# Fitting a helical minibinder to a STAS domain

A methionine on a short helix was the landmark of this site, with side chains from both binder helices gathered around it. It belonged to the target, a STAS domain-containing protein from Bacillota.

Target sequence: MRMFKEGNNTFITVINNNFIVALPEEMTNETIRKIENMVTEKAYRNDINGAILNFSMVSVMDTYTYLAFVRITNVFSLMGIHTVWVGLRPGVVSGLMDLDVTVNLKIKMAMNLELGLALIDNNKY

Starting minibinder, 66 residues: MTKKEQAIENLKELIDDVAEYQELMNEKIKKAKDEEEAIKLIKKGIKLMIQFYGPYFEIILERLES

The two are predicted to dock like this:
């Protein structure tokens, strides 16, 4: 199935003023750029309090992908949107050992969607 | 399910993920050409473990405190 579908909302669900962004298994640089633009624009135009970036389907993360979602997280923070990354697989985390990036981020993380939603709902961001 | 049962289940799932991460990390370290490269990989692997799995432990604890 291709990443392009009609409607920019294919990968985004809004529940109780929280974004849930379901990321696909594999992403090209073009797809990542489209996702970045779409989620930023939609967050700007909506009254969003929290966001979950769901990596549970993601099988690989390169430097471009990592930095793109760090940028999204930073933009959300400037907008007052509390962001949680969920579902990063052990293979993806171990793959970051191969990347030439500094890994000193204070991004909130949870192992799955249930725990991520609990973190946002408790206002313990 | 009770808070106790939820926390035990979540902790088991987290430990399974950490164990899988450690196995993959060790595979990369074994491919190091010398001790200097192995130590660099070990340091980076531990830093990533703390940064990515440390918060998972904290989330489980925070749910018990709420």
């Amino acid at each position: 199935m291709r990443m392009f579908k009609e409607g920019n909302n294919t990968f985004i669900t809004v529940i109780n003023n929280n974004f849930i962004v379901a990321l696909p298994e594999e992403m090209t640089n073009e797809t990542i750029r489209k996702i970045e633009n779409m989620v930023t624009e939609k967050a700007y135009r909506n009254d969003i309090n929290g966001a979950i970036l769901n990596f549970s389907m993601v099988s690989v993360m390169d430097t471009y992908t990592y930095l793109a979602f760090v940028r999204i997280t930073n933009v959300f923070s400037l907008m007052g949107i509390h962001t949680v990354w969920v579902g990063l697989r052990p293979g993806v985390v171990s793959g970051l050992m191969d990347l030439d990036v500094t890994v000193n981020l204070k991004i909130k993380m949870a192992m799955n969607l249930e725990l991520g939603l609990a973190l946002i709902d408790n206002n313990k961001y | 399910m009770t808070k106790k049962e939820q926390a035990i289940e979540n902790l088991k799932e987290l430990i399974d993920d950490v164990a899988e991460y450690q196995e993959l990390m060790n595979e990369k370290i074994k491919k190091a050409k010398d001790e200097e490269e192995a130590i660099k990989l070990i340091k980076k692997g531990i830093k990533l473990m703390i940064q990515f799995y440390g918060p998972y432990f904290e989330i489980i604890l925070e749910r018990l405190e709420s």

That methionine, target Met97, met binder Met25, Lys28, Leu41, Lys44 and Leu48. Binder helix 1 also ran along target Pro90, Val93 and Ser94, while helix 2 crossed Leu88 and Met109. Both helices reached a hydrophobic patch at target Met111 and Leu115.

All structures and effects described here were computed, with each outcome decided by a modelled interface and none by an experiment. Each trial was compared with the working design, the best sequence up to that point.

## The middle of the interface

Trial 1 made Asp17→Gln in helix 1, and predicted binding was essentially unchanged. Both side chains rested against target Pro90, suggesting that this contact did not need a negative charge. Binder Asn10 also gained a contact with target Met111, but the substitution was not kept.

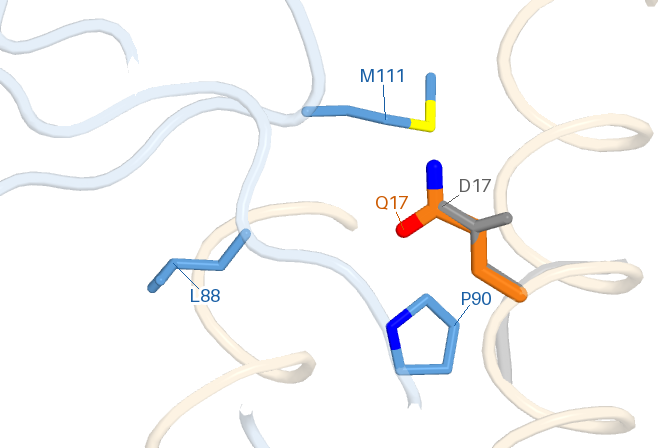
Asp17→Gln near target Leu88, Pro90 and Met111, with the old side chain gray, the new one orange and target residues blue. Here and below, any dashes link polar atoms that lie close in one sampled model; the discussion ignores those that don't recur across predictions.

In trial 2, Phe52→Leu in helix 2 was predicted to diminish binding greatly. The phenylalanine ring had touched target Leu88, Val93, Leu96 and Met109, whereas leucine reached only Val93 and Met109. Neighbouring contacts shifted too, with binder Gln51 losing target Val103 and binder Tyr53 losing Val93. Leucine may have fitted this hydrophobic surface awkwardly, and Phe52 stayed.

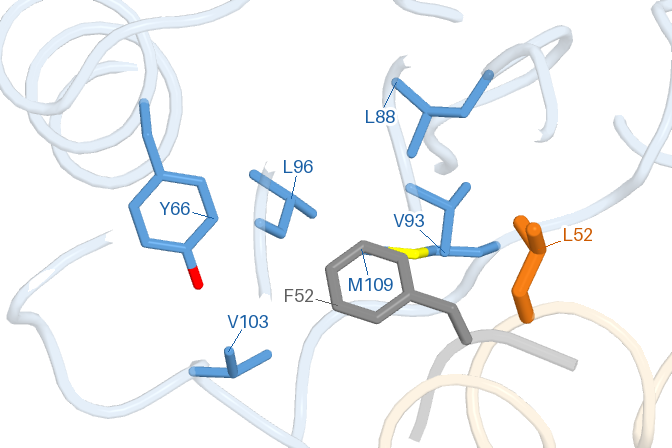
Phe52→Leu among target Leu88, Val93, Leu96 and Met109.

Trial 3 paired Glu20→Gly with Met25→Tyr in helix 1, and predicted binding fell sharply. Glu20 had lain against target Pro90 and Met25 against Met97, but the variant could not be placed reliably, so its contacts were unknown. Glycine tends to destabilize helices, and tyrosine might have crowded Met97. Neither effect was isolated, and both substitutions were discarded.

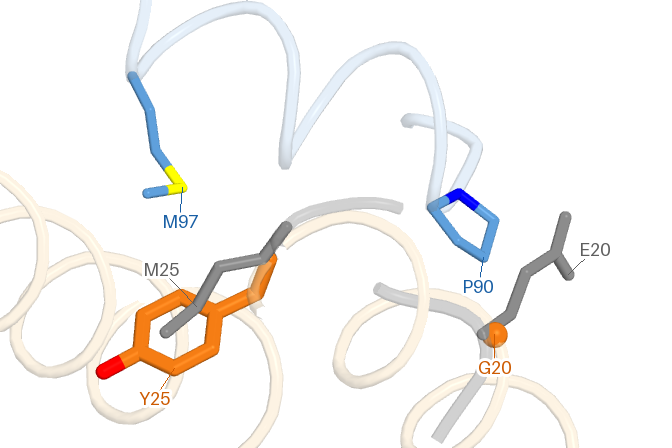
Glu20→Gly and Met25→Tyr with target Pro90 and Met97.

## Helix 2 along the Met111 loop

Tyr56→Gln, in trial 4, was predicted to boost binding. Glutamine preserved the tyrosine's contacts with target Met109, Ala110 and Met111 and added a hydrogen bond to the Met111 backbone. Loops often leave backbone groups available, and a flexible amide probably suited this one better than a rigid ring.

Elsewhere, binder Lys44 gained a hydrogen bond to the backbone of target Val101 and a contact with Val103, while binder Tyr53 and Arg63 lost touch with target Val93 and Leu115, respectively. Gln56 entered the working design.

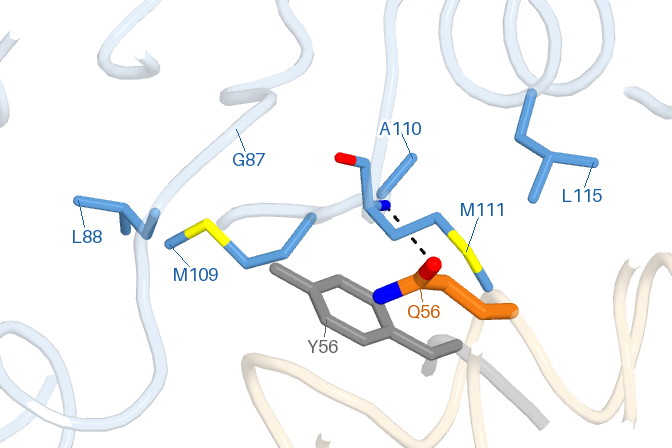
Tyr56→Gln beside target Met109, Ala110 and Met111.

Trial 5 introduced Glu62→His near the end of helix 2, with no appreciable effect on predicted binding. Neither residue made a lasting contact with the target, which probably explained the indifference. Glu62 was retained.

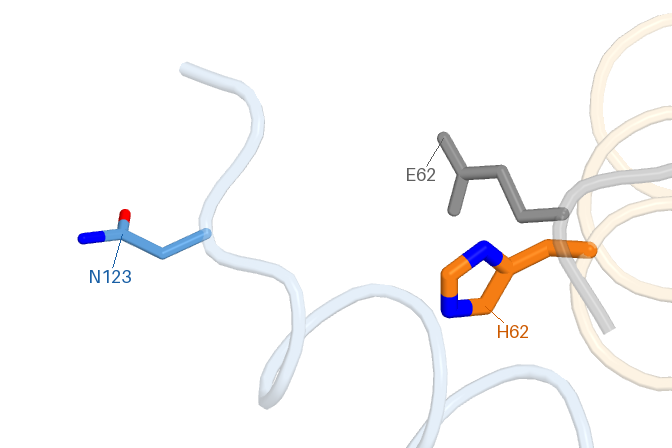
Glu62→His with target Asn123.

## Helix 1 against the target helix

In trial 6, Met25→Ile was predicted to diminish binding. Isoleucine still touched target Met97 and added Ser94, but binder Leu48 lost its contact with Met97 and binder Lys28 no longer packed against target Asp98. Isoleucine branches close to the backbone and may have disturbed a cluster that flexible methionine accommodated. The working design kept Met25.

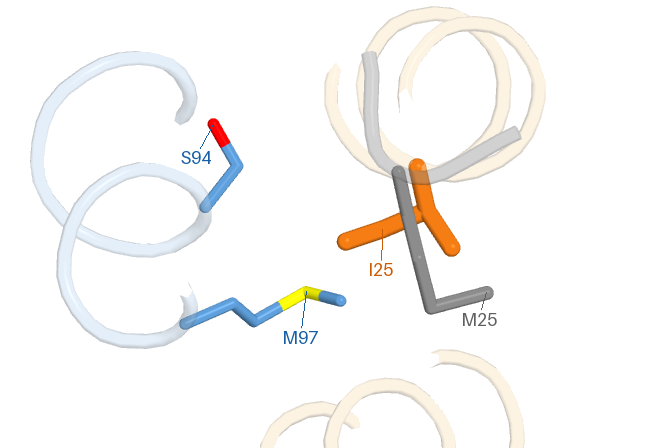
Met25→Ile next to target Ser94 and Met97.

Trial 7 combined Tyr21→Phe with Glu62→Lys and left predicted binding about level. Phenylalanine maintained the contacts with target Val93 and Ser94 and added Met97, so the tyrosine hydroxyl appeared dispensable. On helix 2, Lys62 formed a hydrogen bond to target Asn122, where glutamate had had no steady partner. Neither substitution was carried forward.

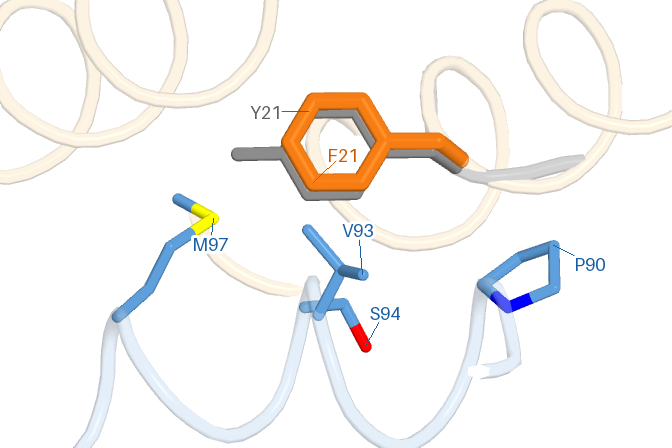
Tyr21→Phe facing target Pro90, Val93, Ser94 and Met97.

## From the Leu115 patch to Pro90

The charge reversal Arg63→Glu, in trial 8, made little difference to predicted binding. In the working design, this helix 2 arginine formed a salt bridge with target Glu114, whereas glutamate found no stable contact. Salt bridges at the rim of an interface compete with water, so this one may have contributed little. Arg63 remained.

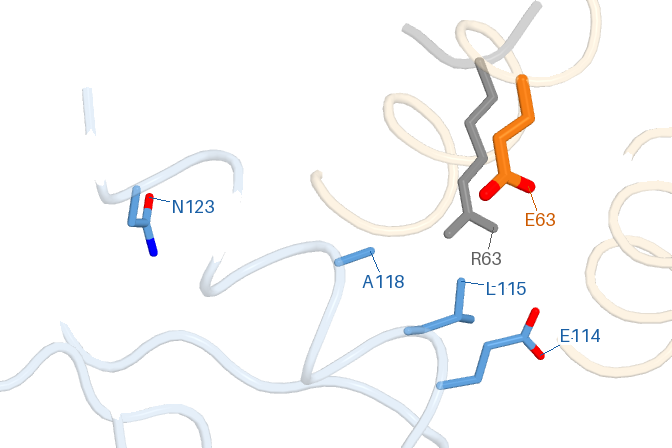
Arg63→Glu near target Glu114, Leu115 and Ala118.

Trial 9 made Asp17→Ile and Arg63→Asn together, and predicted binding again held steady. Isoleucine kept the contact with target Pro90 and extended to Met111, while asparagine gave up the salt bridge to Glu114. A gain and a loss could have cancelled, although trials 1 and 8 suggested that both positions were simply tolerant. The pair was set aside.

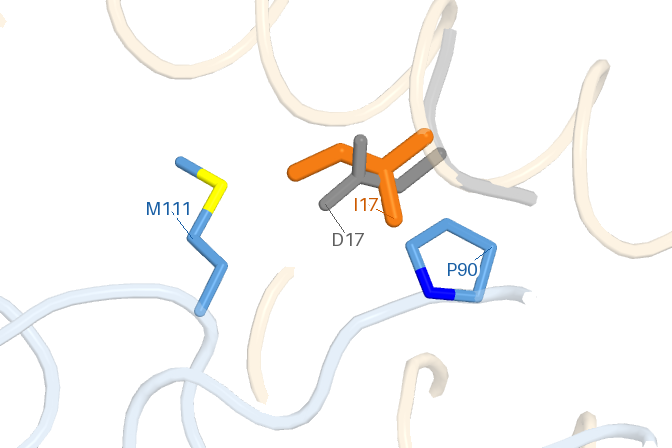
Asp17→Ile with target Pro90 and Met111.

Predicted binding diminished with Leu24→Ile in trial 10. From helix 1, leucine had spanned target Pro90 and Ser94, but isoleucine touched only Ser94. Since the two residues are isomers, the likely cause was shape: moving the branch toward the backbone drew the side chain off the proline ring. Leu24 was kept.

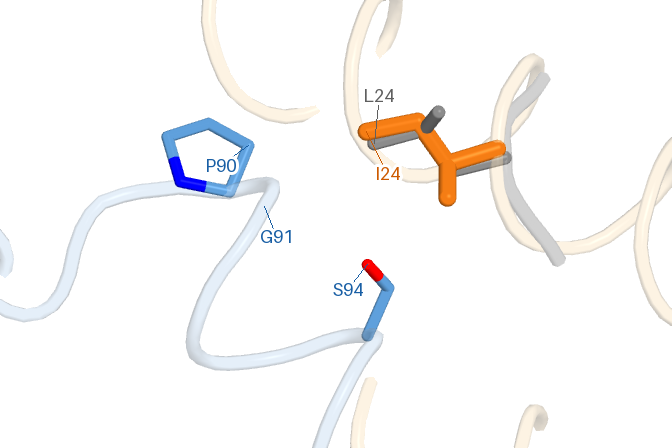
Leu24→Ile beside target Pro90, Gly91 and Ser94.

Trial 11, Asn10→Ile in helix 1, was predicted to be roughly neutral for binding. Isoleucine lay against target Leu115 just as asparagine had, and binder Ile59 also came into contact with that leucine. Greater hydrophobicity here was apparently not enough, and the working design stood.

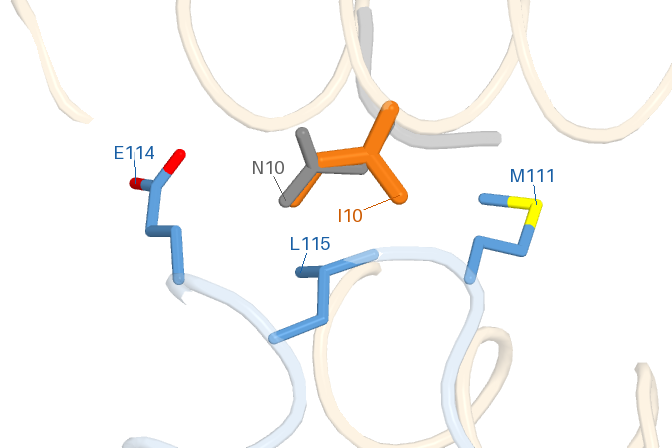
Asn10→Ile near target Met111, Glu114 and Leu115.

## The lysines around Met97

In trial 12, Lys28→Leu and Lys44→Asn together were predicted to diminish binding severely. On helix 1, Leu28 still touched target Ser94 and Met97 but could not form the salt bridge with Asp98. On helix 2, Lys44 had reached target Val103 and hydrogen-bonded to the backbone of Leu99 and Val101. The shorter asparagine stayed against Met97 and bonded to its backbone instead. Removing two positive charges near an acidic residue was plausibly costly, but the trial could not apportion the loss. Both lysines stayed.

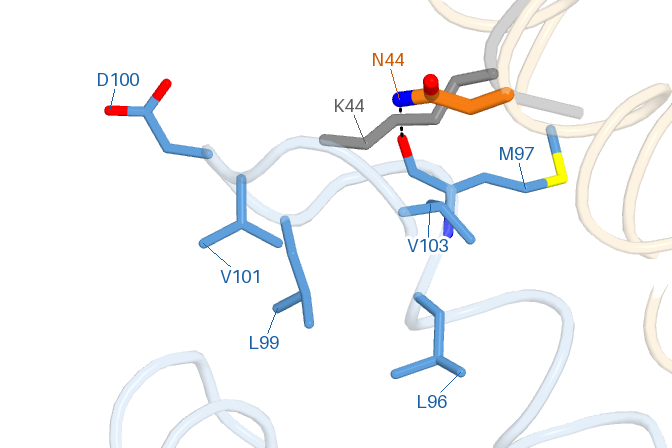
Lys44→Asn with target Met97, Leu99, Val101 and Val103.

Trial 13 tested Lys44→Ile alone, which left predicted binding much the same. Isoleucine held on to target Met97 while losing Val103 and the backbone hydrogen bonds, so those interactions seemed expendable. By inference, the damage in trial 12 came from replacing Lys28, from asparagine in particular at position 44, or from the combination. Ile44 was not adopted.

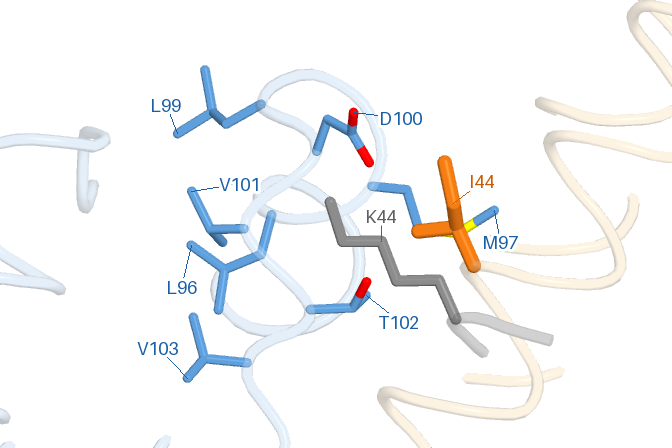
Lys44→Ile with target Leu96, Met97, Leu99, Val101 and Val103.

## The Met111 and Leu115 patch

Trial 14 joined Asn10→Leu with Asp17→Gln, a pair predicted to boost binding. Leu10 kept the contact with target Leu115 and Gln17 the one with Pro90, and both now reached Met111. Binder Gln56 and Ile60 also settled against target Leu115, and binder Lys44 gained a hydrogen bond to the backbone of target Leu96.

Fuller coverage of the hydrophobic patch was a plausible cause. Asp17→Gln had been neutral in the starting design, but neither substitution was tested alone in this background. Both entered the working design.

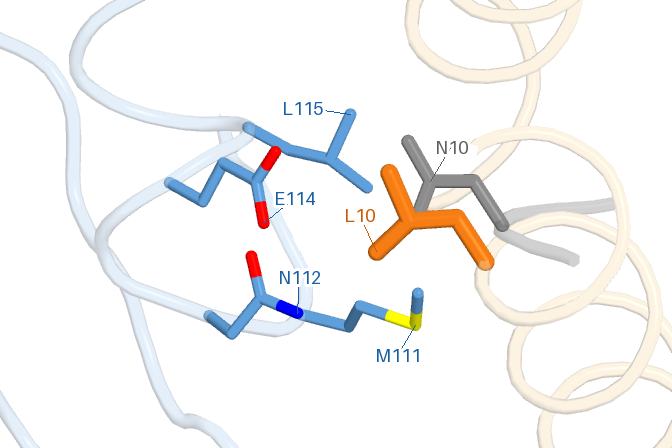
Asn10→Leu beside target Met111, Asn112, Glu114 and Leu115.

In trial 15, the reversion Leu10→Asn came with Glu58→Ile, and predicted binding scarcely moved. Asparagine now touched both target Met111 and Leu115 and hydrogen-bonded to Glu114, although binder Ile60 lost Leu115. Position 58, on helix 2, had no steady target contact in either form. The result cautioned against crediting Leu10 alone for the preceding gain. The working design kept Leu10 and Glu58.

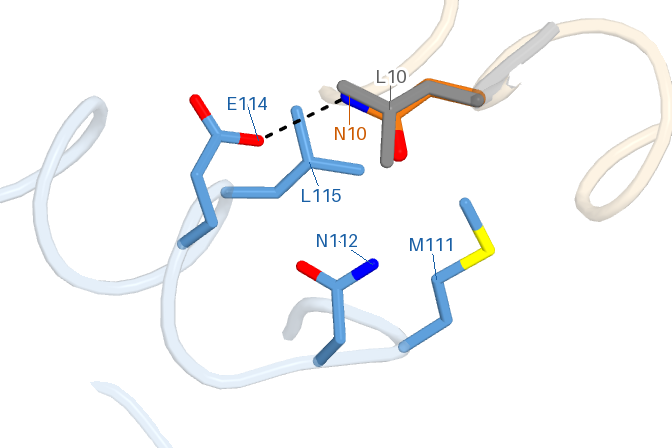
Leu10→Asn near target Met111, Glu114 and Leu115.

## The surface around Val93

Phe52→Ala, in trial 16, was predicted to boost binding. In the working design the ring touched target Leu88, Val93 and Met109, whereas alanine touched only Val93, and binder Ile60 lost target Leu115. These lost contacts did not explain the improvement.

A small, helix-favoring residue may have let helix 2 seat more comfortably. Size alone could not be the rule, however, since leucine had fared far worse than phenylalanine in trial 2, albeit before positions 10, 17 and 56 changed. Ala52 was kept.

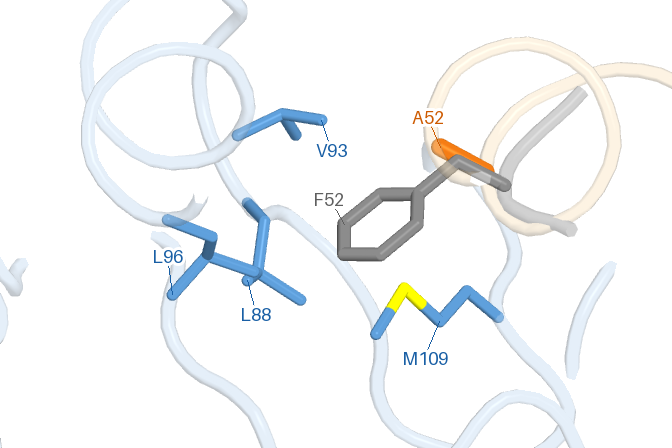
Phe52→Ala among target Leu88, Val93, Leu96 and Met109.

## The whole interface

The best design carried Asn10→Leu, Asp17→Gln, Phe52→Ala and Tyr56→Gln. Its interface was modelled with confidence, and it was predicted to bind far better than the starting design.

Final sequence: MTKKEQAIELLKELIDQVAEYQELMNEKIKKAKDEEEAIKLIKKGIKLMIQAYGPQFEIILERLES

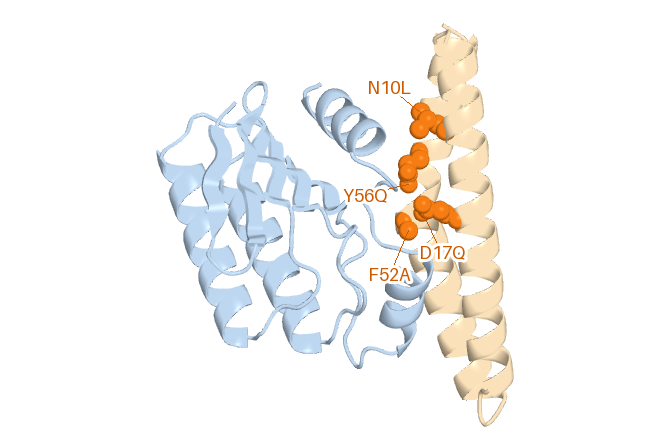
The whole final complex, with the target pale blue, the binder pale orange and side chains that differ from the start as orange spheres.

Against the target helix from Pro90 to Asp98, the predictions favored leucine at binder position 24 and flexible methionine at 25, with Lys28 probably worth keeping beside Asp98. Either tyrosine or phenylalanine served at 21. Along the target's Met111 loop they favored glutamine at 56, able to hydrogen-bond to the backbone, together with the Leu10 and Gln17 pair. In that setting, alanine was preferred to phenylalanine at 52. Binder positions 58, 62 and 63 tolerated the changes tried, and 44 accepted isoleucine.

The predictions argued against isoleucine at 24 or 25, leucine at 52 in the starting background, Gly20 combined with Tyr25, and Leu28 combined with Asn44. On this largely hydrophobic site, they favored side chains of suitable shape over added bulk or hydrophobicity alone.